The target is a DUF2218 domain-containing protein from Pseudomonas.

Target sequence: MPESSTQIATDNPQRLITRLSNHWAHKFPVTRGEGRSEISLSLGLCQLEAHGTTLRVRLKGEEDALRQLETVVASHLQRMAAEPLPEFIWNPSHPDSTRSNP

Starting antibody Fv, with heavy (HC) and light (LC) chains each numbered sequentially: VH: EVQLVESGGGLVQPGRSLKLSCLASGSLRGVLAMKWIRQAPGKGLEWVASIEMLDGSTYYADTVKGRFTISRDNARNTLYLQMTSLRSEDTALYYCAAGLTLGRKIRYLFWGPGTVVTVSS VL: EIVLTQSPTTMAASPGEKVTLNCLASSSIREITWYQQKSGASPKLWIYGTSNLASGVPNRFSGSGSGTSYSLAISSMEAEDVATYYCLHDGYGVIDTFGAGTKLELK

Predicted structure:
């Protein structure tokens, strides 16, 4: 499955994870953990992790949906940030489990 | 290609209500938000309201907050603007618009032809 | 909140004349979009991502700028360029901020 990831410098990545997770929790399944959240959106999967002053975002979905997911997640995070976030630079991620595609 | 056609405009008295519709035809793939934007006679463009396609979240200009409601009927592919407590300042051509992406970052608006709302005693 | 200030409010240009329209943002933004609106018509996408011409836009048009200062230029005015031009900042996809527009007329 195609993946896309980014890392964003921000003073409080946990605040962004909490706000985004709360925003979508009543519409989409959300699984939370320490400094992390996984949101199952209709466009695909959104995984968020806080690491110090870095927010890590990993998206998984079909190729066309993945492009829309990048835009949707970035725009939501930008609107929720207390200060403007840096430009989101999305990069393909290596799949952690490389099962043969059927 | 998306096509947008608004309807439901007309002449109404101040304090009354009016519901605008926007029929979307063609593919809505790549549309991130649907919007209402208005233009008073001889004036510029003013954003009124937006609804996100993904989660149905709604946003309103301060000038209409509490009076206007944007909504969508997915089965009929129709965007609505329910307007209440109308004022003379709401007189405008109301455009339906679709927020689309071009590539990964670039967003733009596709516009319908608009429907006229006139609020006058 | 971002405010876009367009200048001049109205401009007249003769055929062949160079035209420059300005859009000033109240704080730094990443990009601007320009719309052309002819009398009696819906706005049309004209320039996106600050400097990219929309499909069908003549090469005499260009866009530039960064930070708070953006512009749309026409290297040689033609009668068909008579329109009102709006700059737009889209607020990360859901809240749109328009400039007040510049009306370009033929002299």
């Amino acid at each position: 499955m195609p993946e896309s990831s980014t890392q964003i410098a921000t003073d409080n990545p946990q605040r962004l994870i909490t706000r985004l997770s709360n925003h979508w929790a009543h519409k989409f399944p959300v699984t939370r953990g320490e400094g992390r959240s996984e949101i199952s959106l209709s466009l695909g999967l959104c995984q968020l992790e806080a690491h110090g002053t870095t927010l890590r975002v990993r998206l998984k979905g079909e190729e066309d949906a993945l492009r829309q997911l990048e835009t949707v997640v970035a725009s939501h995070l930008q609107r929720m940030a207390a200060e403007p976030l840096p430009e989101f630079i999305w990069n393909p991620s290596h799949p952690d489990s490389t099962r043969s595609n059927p | 290609e998306v096509q947008l056609v608004e309807s439901g405009g007309g002449l109404v008295q101040p304090g009354r209500s009016l519901k605008l519709s926007c029929l979307a035809s063609g593919s809505l793939r790549g549309v991130l938000a649907m919007k209402w934007i208005r233009q008073a006679p001889g004036k510029g463009l003013e954003w009124v309201a937006s609804i996100e396609m993904l989660d149905g979240s709604t946003y309103y200009a301060d000038t209409v907050k509490g009076r206007f409601t944007i909504s969508r009927d997915n089965a009929r592919n129709t965007l609505y603007l329910q307007m209440t407590s109308l004022r003379s300042e709401d007189t405008a051509l109301y455009y339906c618009a679709a927020g689309l992406t071009l590539g990964r970052k670039i967003r733009y608006l596709f516009w319908g032809p608009g429907t006229v709302v006139t609020v006058s005693s | 909140e971002i405010v876009l200030t367009q200048s001049p409010t109205t401009m007249a240009a003769s055929p062949g004349e160079k035209v420059t329209l300005n859009c000033l943002a109240s704080s730094s933004i990443r990009e601007i979009t320009w719309y052309q609106q002819k009398s009696g018509a819906s706005p049309k996408l004209w320039i996106y991502g600050t400097s990219n011409l929309a499909s069908g836009v003549p090469n005499r048009f260009s866009g530039s700028g960064s930070g708070t200062s953006y512009s749309l230029a026409i290297s040689s005015m033609e009668a068909e360029d008579v329109a009102t031009y709006y700059c737009l900042h889209d607020g990360y996809g859901v809240i749109d901020t328009f400039g007040a527009g510049t009306k370009l007329e033929l002299k």

All structures and binding effects here are computed predictions, and none has been measured.

## Round 1

HC D55Y/S57A alters CDR-H2, where Asp55 hydrogen-bonds to target His23, Trp24 and Lys27 and rests against Trp24 and Phe28, while Ser57 grazes His23. Predicted affinity is far lower, and the starting design remains the incumbent, or best so far. The variant has no reliable pose, possibly because bulky tyrosine cannot reproduce the aspartate's polar network.

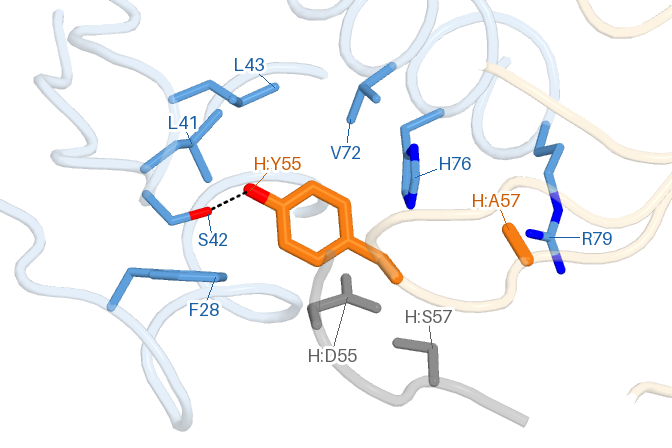
HC D55Y/S57A near target Phe28, Leu43 and His76, with old side chains in gray, new ones in orange and target residues in blue. These views use one predicted model apiece and draw its polar contacts as dashes; the text goes by what most predictions agree on, which may be fewer bonds.

## Round 2

HC L32I/S57R replaces CDR-H1 Leu32, which packs against target Thr71, and the lightly engaged Ser57. The pair is predicted to diminish binding and is dropped. Arg57 hydrogen-bonds to target His23 and His26, but Ile32 only brushes Val72. Lost packing may outweigh the new bonds, along with the loss of backbone bonds from HC Asp55 to target Lys27 and LC Tyr92 to target Arg79.

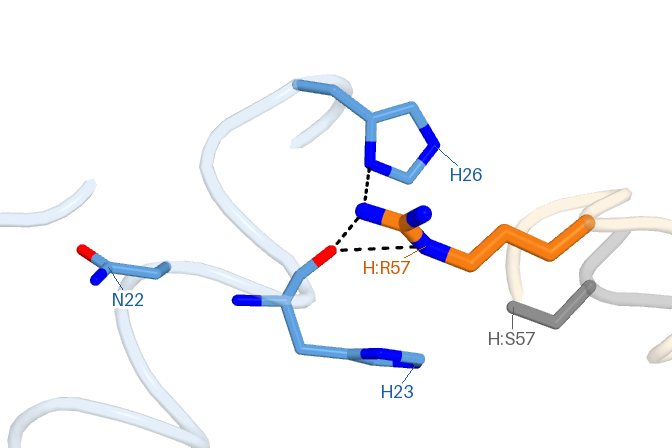
HC S57R with target Asn22, His23 and His26.

## Round 3

HC L54F is combined with LC Y92L. Leu54 sits against target Trp24, Phe28 and Leu43, while Tyr92 in CDR-L3 covers Ser75, Gln78 and Arg79. Predicted affinity is lower, so the incumbent stands. Phe54 additionally reaches target Leu41 and Val72, but Leu92 retains only Arg79 packing and loses the backbone bond there. The smaller LC footprint is a plausible cost.

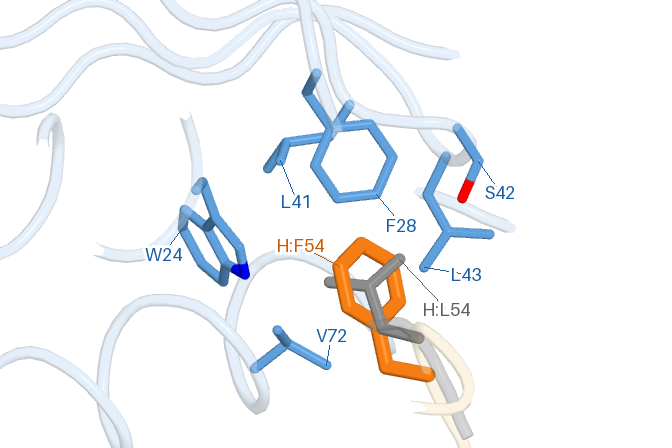
HC L54F among target Trp24, Phe28, Leu41, Leu43 and Val72.

## Round 4

HC G56W and LC Y92H change a glycine skirting target Lys27 and the tyrosine spanning Ser75, Gln78 and Arg79. They are predicted to diminish binding and are discarded. His92 preserves the tyrosine's contacts, Trp56 remains peripheral, and HC Arg104 loses its backbone bond to target Thr71. These contacts do not clearly explain the result.

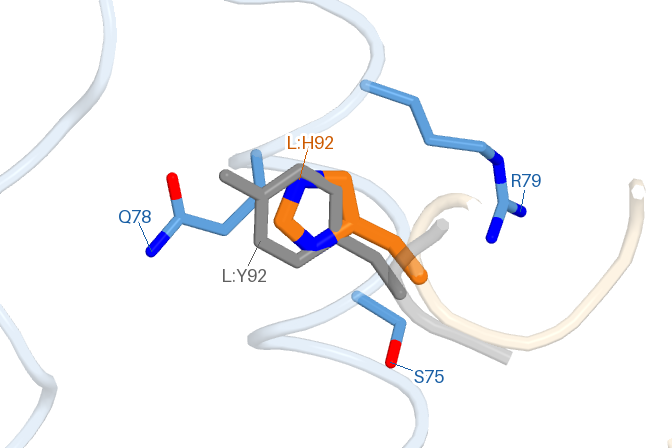
LC Y92H beside target Ser75, Gln78 and Arg79.

## Round 5

HC V31I and LC G91Y modify a valine without stable target contact and a glycine at the edge of target Arg79. Predicted affinity is higher, and this variant becomes the incumbent. Ile31 makes a backbone hydrogen bond to target Gln68, while Tyr91 and the unchanged HC Tyr59 now lie against Arg79. Aromatic rings suit arginine's flat, charged group, which may contribute, as may a new salt bridge from LC Arg30 to target Glu87.

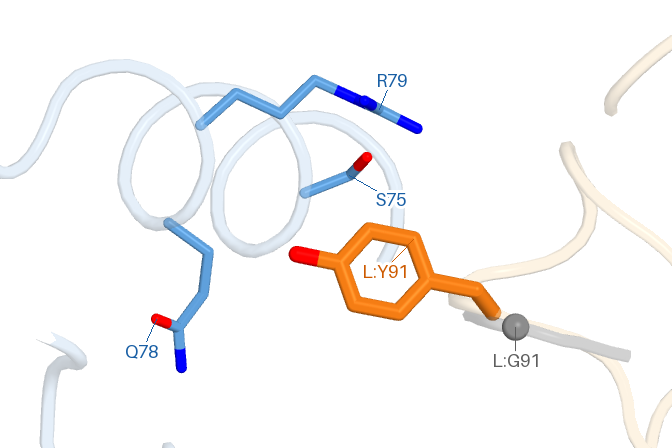
LC G91Y near target Ser75, Gln78 and Arg79, with the old binder superimposed on the new pose.

## Round 6

In HC G30L/S57D, the outgoing Gly30 has a backbone bond to target Gln68, and Ser57 lightly contacts His23 and His76. The mutations are predicted to boost binding, and both carry forward. Leu30 packs against target Asp64. Asp57 hydrogen-bonds to both histidines and forms a salt bridge with Lys27, suggesting that a carboxylate complements this patch, although either mutation could supply the gain.

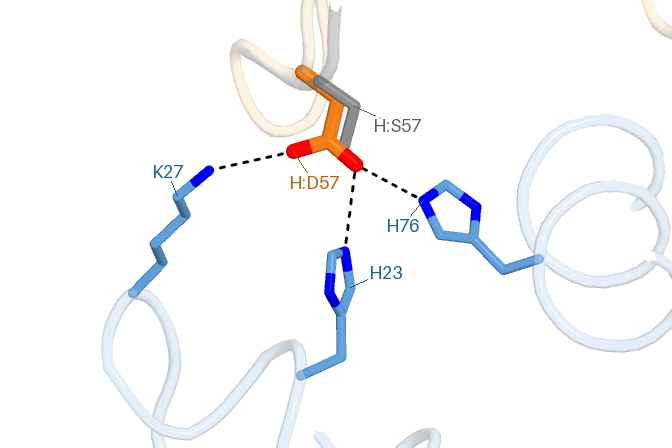
HC S57D with target His23, Lys27 and His76.

## Round 7

HC I31S/Y59E replaces Ile31, backbone-bonded to target Gln68, and Tyr59, which both packs against and hydrogen-bonds to Arg79. Predicted affinity falls, and neither is kept. Ser31 retains the backbone bond, while Glu59 and HC Glu52 form salt bridges with target Arg79. Charge pairing apparently fails to compensate for losing the aromatic ring, the isoleucine's bulk, or both.

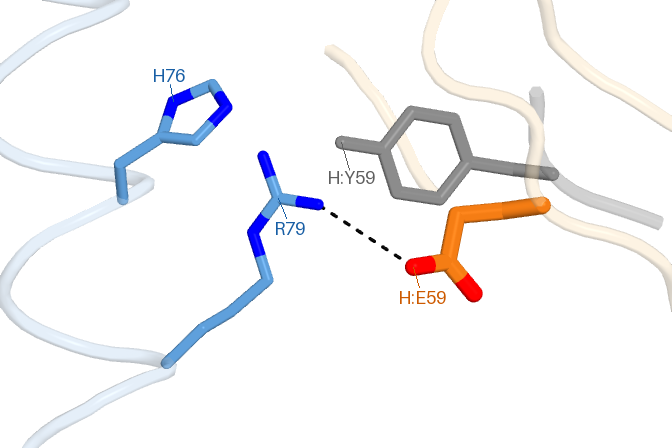
HC Y59E near target His76 and Arg79.

## Round 8

HC I31L and LC R30A change the isoleucine bonded to target Gln68 and the CDR-L1 arginine that packs and pairs with Glu87. Predicted affinity is essentially unchanged, and the incumbent is retained. Leu31 keeps the backbone bond, whereas Ala30 makes no lasting contact. The Glu87 salt bridge therefore seems dispensable in this pose, unless Leu31 offsets its loss.

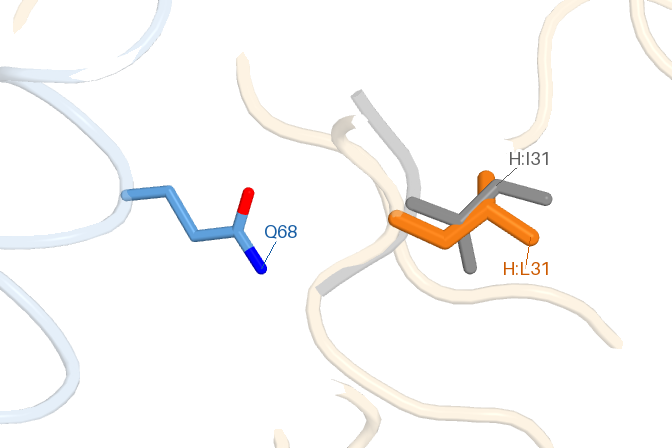
HC I31L beside target Gln68.

## Round 9

HC E52D/R107Y shortens Glu52, currently against target Val72, and replaces CDR-H3 Arg107, which grazes Thr71. This combination is predicted to boost binding and becomes the incumbent. The pose shifts, with Asp52 hydrogen-bonding to target His76 and forming a salt bridge with Arg79, while Tyr107 has no stable target contact.

HC Leu54 regains target Trp24 and Phe28, and HC Leu32 moves from Thr71 onto Val72. The HC Arg29 bridge to target Asp64 and the HC Ile31 bond to Gln68 disappear. The shorter acid may allow better seating, but an indirect effect of Tyr107 is also possible.

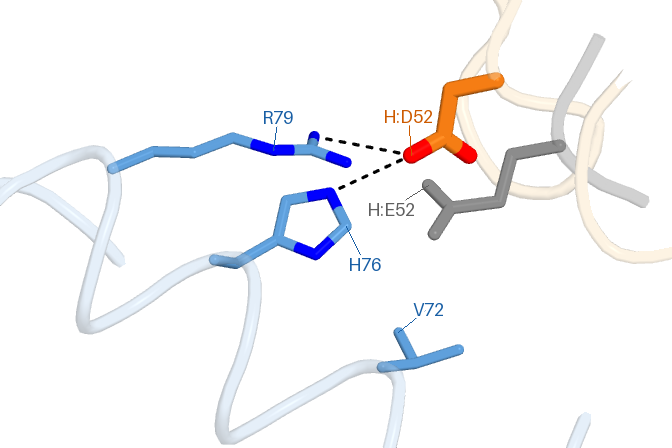
HC E52D with target Val72, His76 and Arg79.

## Round 10

HC R104H and LC R30F remove two arginines. In the shifted pose, Arg104 forms a salt bridge with target Glu87, and Arg30 hydrogen-bonds to the Leu85 backbone. Predicted affinity is lower, and the variant is set aside. His104 only skims target Arg67, Thr71 and Trp90, and Phe30 brushes Pro84. Either lost polar interaction could be responsible.

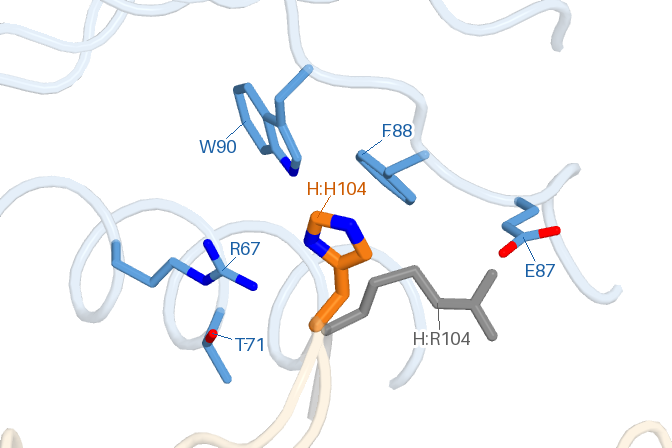
HC R104H near target Arg67, Thr71, Glu87 and Trp90.

## Round 11

HC I106Y and LC R30K replace the CDR-H3 isoleucine resting on target Thr71 and the arginine bonded to Leu85. They are predicted to diminish binding sharply, leaving the incumbent in place. Tyr106 loses steady contact, HC Thr101 loses its hydrogen bond to target Thr71, and Lys30 merely grazes Glu87. The ring may fit poorly here, and positive charge alone does not preserve the Leu85 bond.

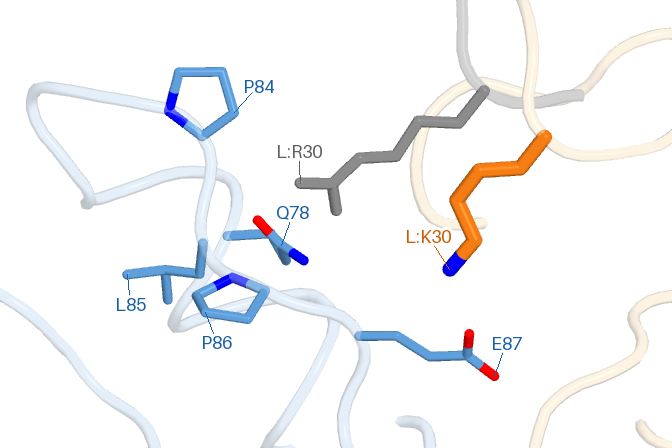
LC R30K beside target Pro84, Leu85, Pro86 and Glu87.

## Round 12

HC R29N and LC R30I change one arginine that skims target Gln68 and another that binds the Leu85 backbone. With predicted affinity lower, both are dropped. Asn29 gains a backbone bond to target Gln68, but Ile30 disengages. Isoleucine's side chain cannot donate a hydrogen bond, which may account for the decline.

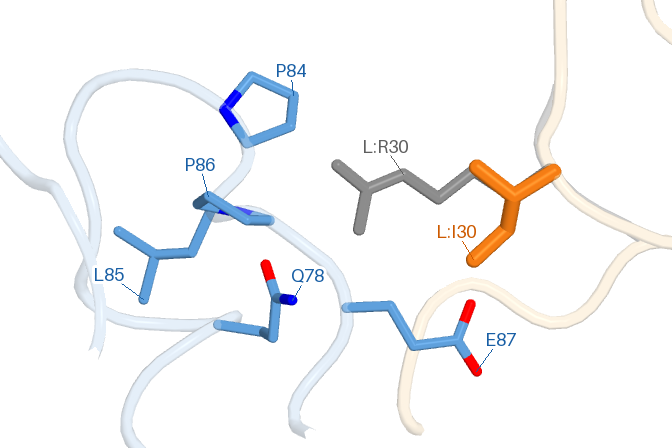
LC R30I near target Gln78, Leu85 and Glu87.

## Round 13

HC L32V shortens the leucine against target Gln68 and Val72, and LC R30L replaces the Leu85 partner. Predicted affinity is much lower, so the incumbent holds. Val32 touches the same residues, while LC Leu30 has no stable contact. Looser packing by valine may compound the missing hydrogen bond, though the contacts do not explain the size of the drop.

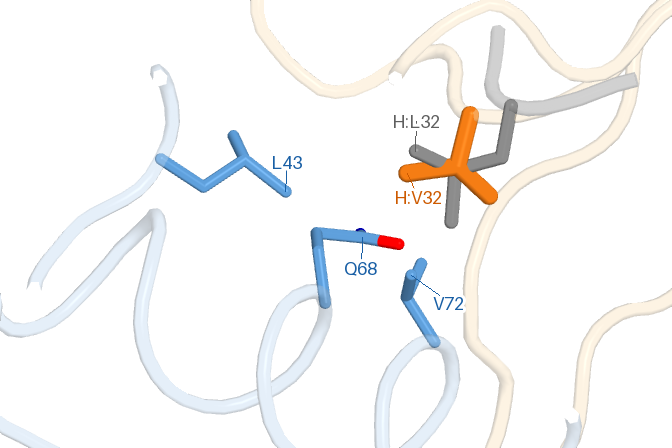
HC L32V with target Leu43, Gln68 and Val72.

## Round 14

HC L32Y/R104A enlarges the leucine on target Gln68 and Val72 and truncates the arginine paired with Glu87. The pair is predicted to diminish binding greatly and is rejected. Tyr32 makes no steady contact, Ala104 only brushes target Thr71, and HC Thr101 loses its bond to that residue. Tyrosine may be too large for this helix face, although the salt bridge is lost as well.

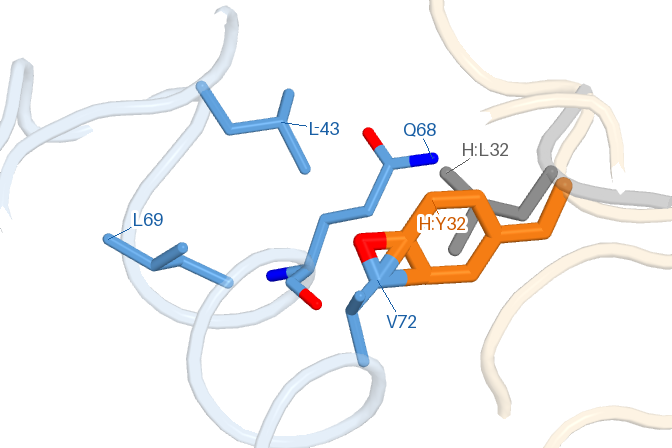
HC L32Y near target Leu43, Gln68, Leu69 and Val72.

## Round 15

HC L54I/D57S alters Leu54, nestled among target Trp24, Phe28, Leu43 and Val72, and Asp57, now hydrogen-bonded to His23 alone. Predicted affinity stays about level, and the incumbent is kept. Ile54 preserves all but the Trp24 contact, and Ser57 maintains the His23 bond. Both sites appear to tolerate these substitutions in this pose.

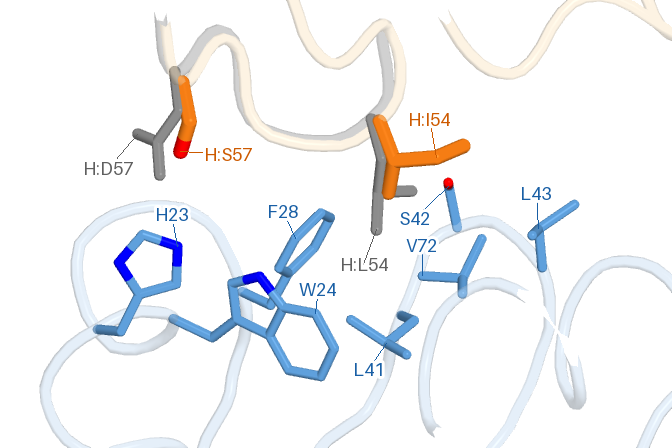
HC L54I/D57S with target His23, Trp24, Phe28, Leu43 and Val72.

## Round 16

HC D57S now accompanies LC R30V, replacing the partners of target His23 and Leu85, respectively. The result is lower predicted affinity, and neither carries forward. Ser57 only grazes His23 here, and Val30 loses contact. Since D57S appeared tolerated in round 15, the LC mutation is the likelier cause.

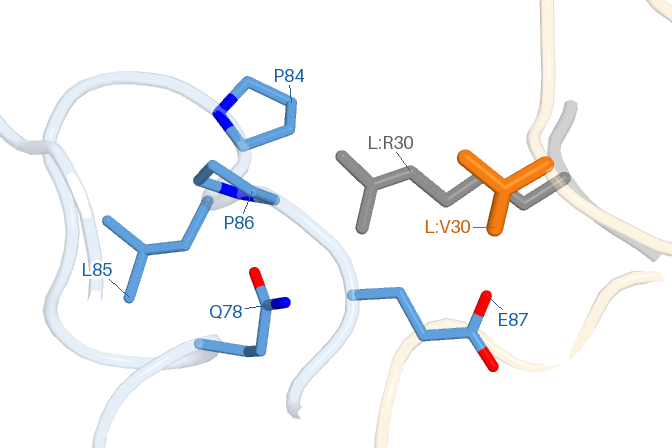
LC R30V near target Pro84, Leu85 and Glu87.

## Round 17

HC G103I and LC R30H replace a CDR-H3 glycine bordering target Arg67 and the arginine bonded to Leu85. They are predicted to diminish binding severely and are not adopted. The pose shifts, Ile103 brushes target Arg99, and His30 has no stable contact. HC Leu30, Asp55 and Ile106 lose interactions with target Gln68, Trp24 and Thr71, respectively. A branched residue may distort CDR-H3, adding to the loss at Leu85.

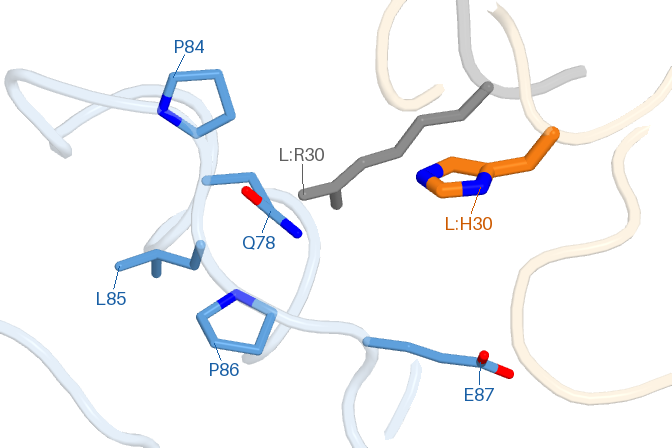
LC R30H beside target Gln78, Leu85 and Glu87.

## Round 18

HC R29K/R104G changes Arg29, marginally touching target Gln68, and Arg104, paired with Glu87. Predicted affinity is higher, making this the new incumbent. Lys29 forms a backbone bond to target Gln68, Gly104 grazes Thr71, and HC Leu32 regains packing on Thr71. The salt bridge is evidently not essential in the model. Glycine may let the loop settle, but neither mutation is tested alone.

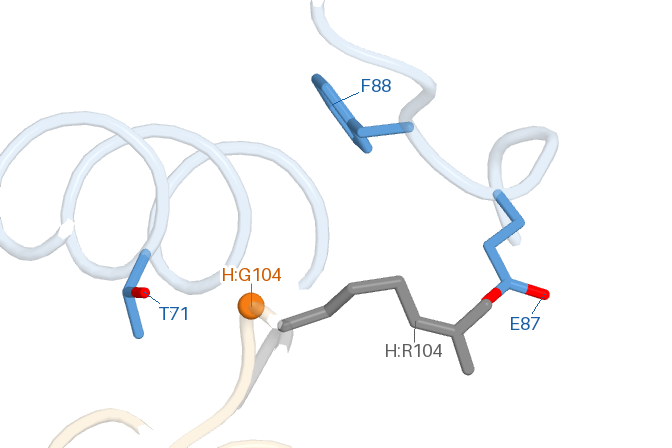
HC R104G near target Thr71, Glu87 and Phe88.

## Final design

The round 18 variant is the best overall, with a confidently modelled interface and much higher predicted affinity than the start. It carries HC R29K/G30L/V31I/E52D/S57D/R104G/R107Y and LC G91Y.

Final sequences: VH: EVQLVESGGGLVQPGRSLKLSCLASGSLKLILAMKWIRQAPGKGLEWVASIDMLDGDTYYADTVKGRFTISRDNARNTLYLQMTSLRSEDTALYYCAAGLTLGGKIYYLFWGPGTVVTVSS VL: EIVLTQSPTTMAASPGEKVTLNCLASSSIREITWYQQKSGASPKLWIYGTSNLASGVPNRFSGSGSGTSYSLAISSMEAEDVATYYCLHDYYGVIDTFGAGTKLELK

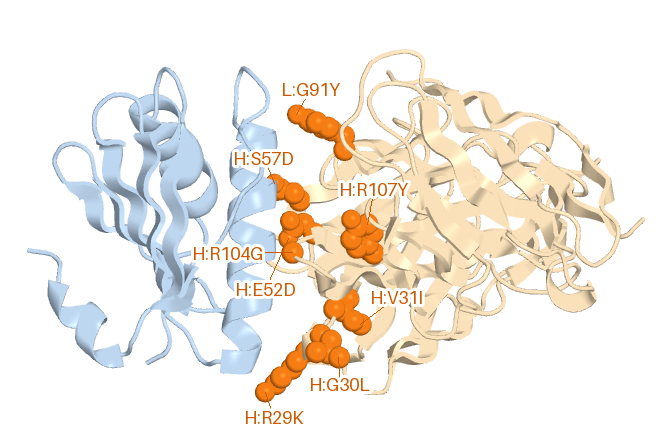
The final complex, with the target in pale blue, the binder in pale orange and side chains that differ from the start as orange spheres.

## What the predictions favor

Because mutations come in pairs, these preferences are inferences. The predictions favor aliphatic packing: leucine or isoleucine at HC 54 against target Phe28, Leu43 and Val72, and HC Leu32 and Ile106 against the helix bearing Thr71. HC Thr101 adds a hydrogen bond to that threonine, and HC Lys29 and Leu30 make backbone bonds to target Gln68.

Short polar side chains suit target His23, Trp24, Lys27, His76 and Arg79, with aspartate favored at HC 52 and 55, and aspartate or serine at HC 57. LC Tyr92 covers target Ser75 and Gln78 and makes a backbone bond to Arg79, against which LC Val94 packs. In the final pose, arginine is favored at LC 30 for its bond to the target Leu85 backbone, as every replacement tried after round 9 accompanies lower predicted affinity.

The predictions argue against tyrosine at HC 32, 55 or 106, β-branched residues at HC 32, and bulk at HC 56 or 103. They also caution against trading established packing for extra polar contacts, and suggest that salt bridges to target Asp64 and Glu87 are expendable.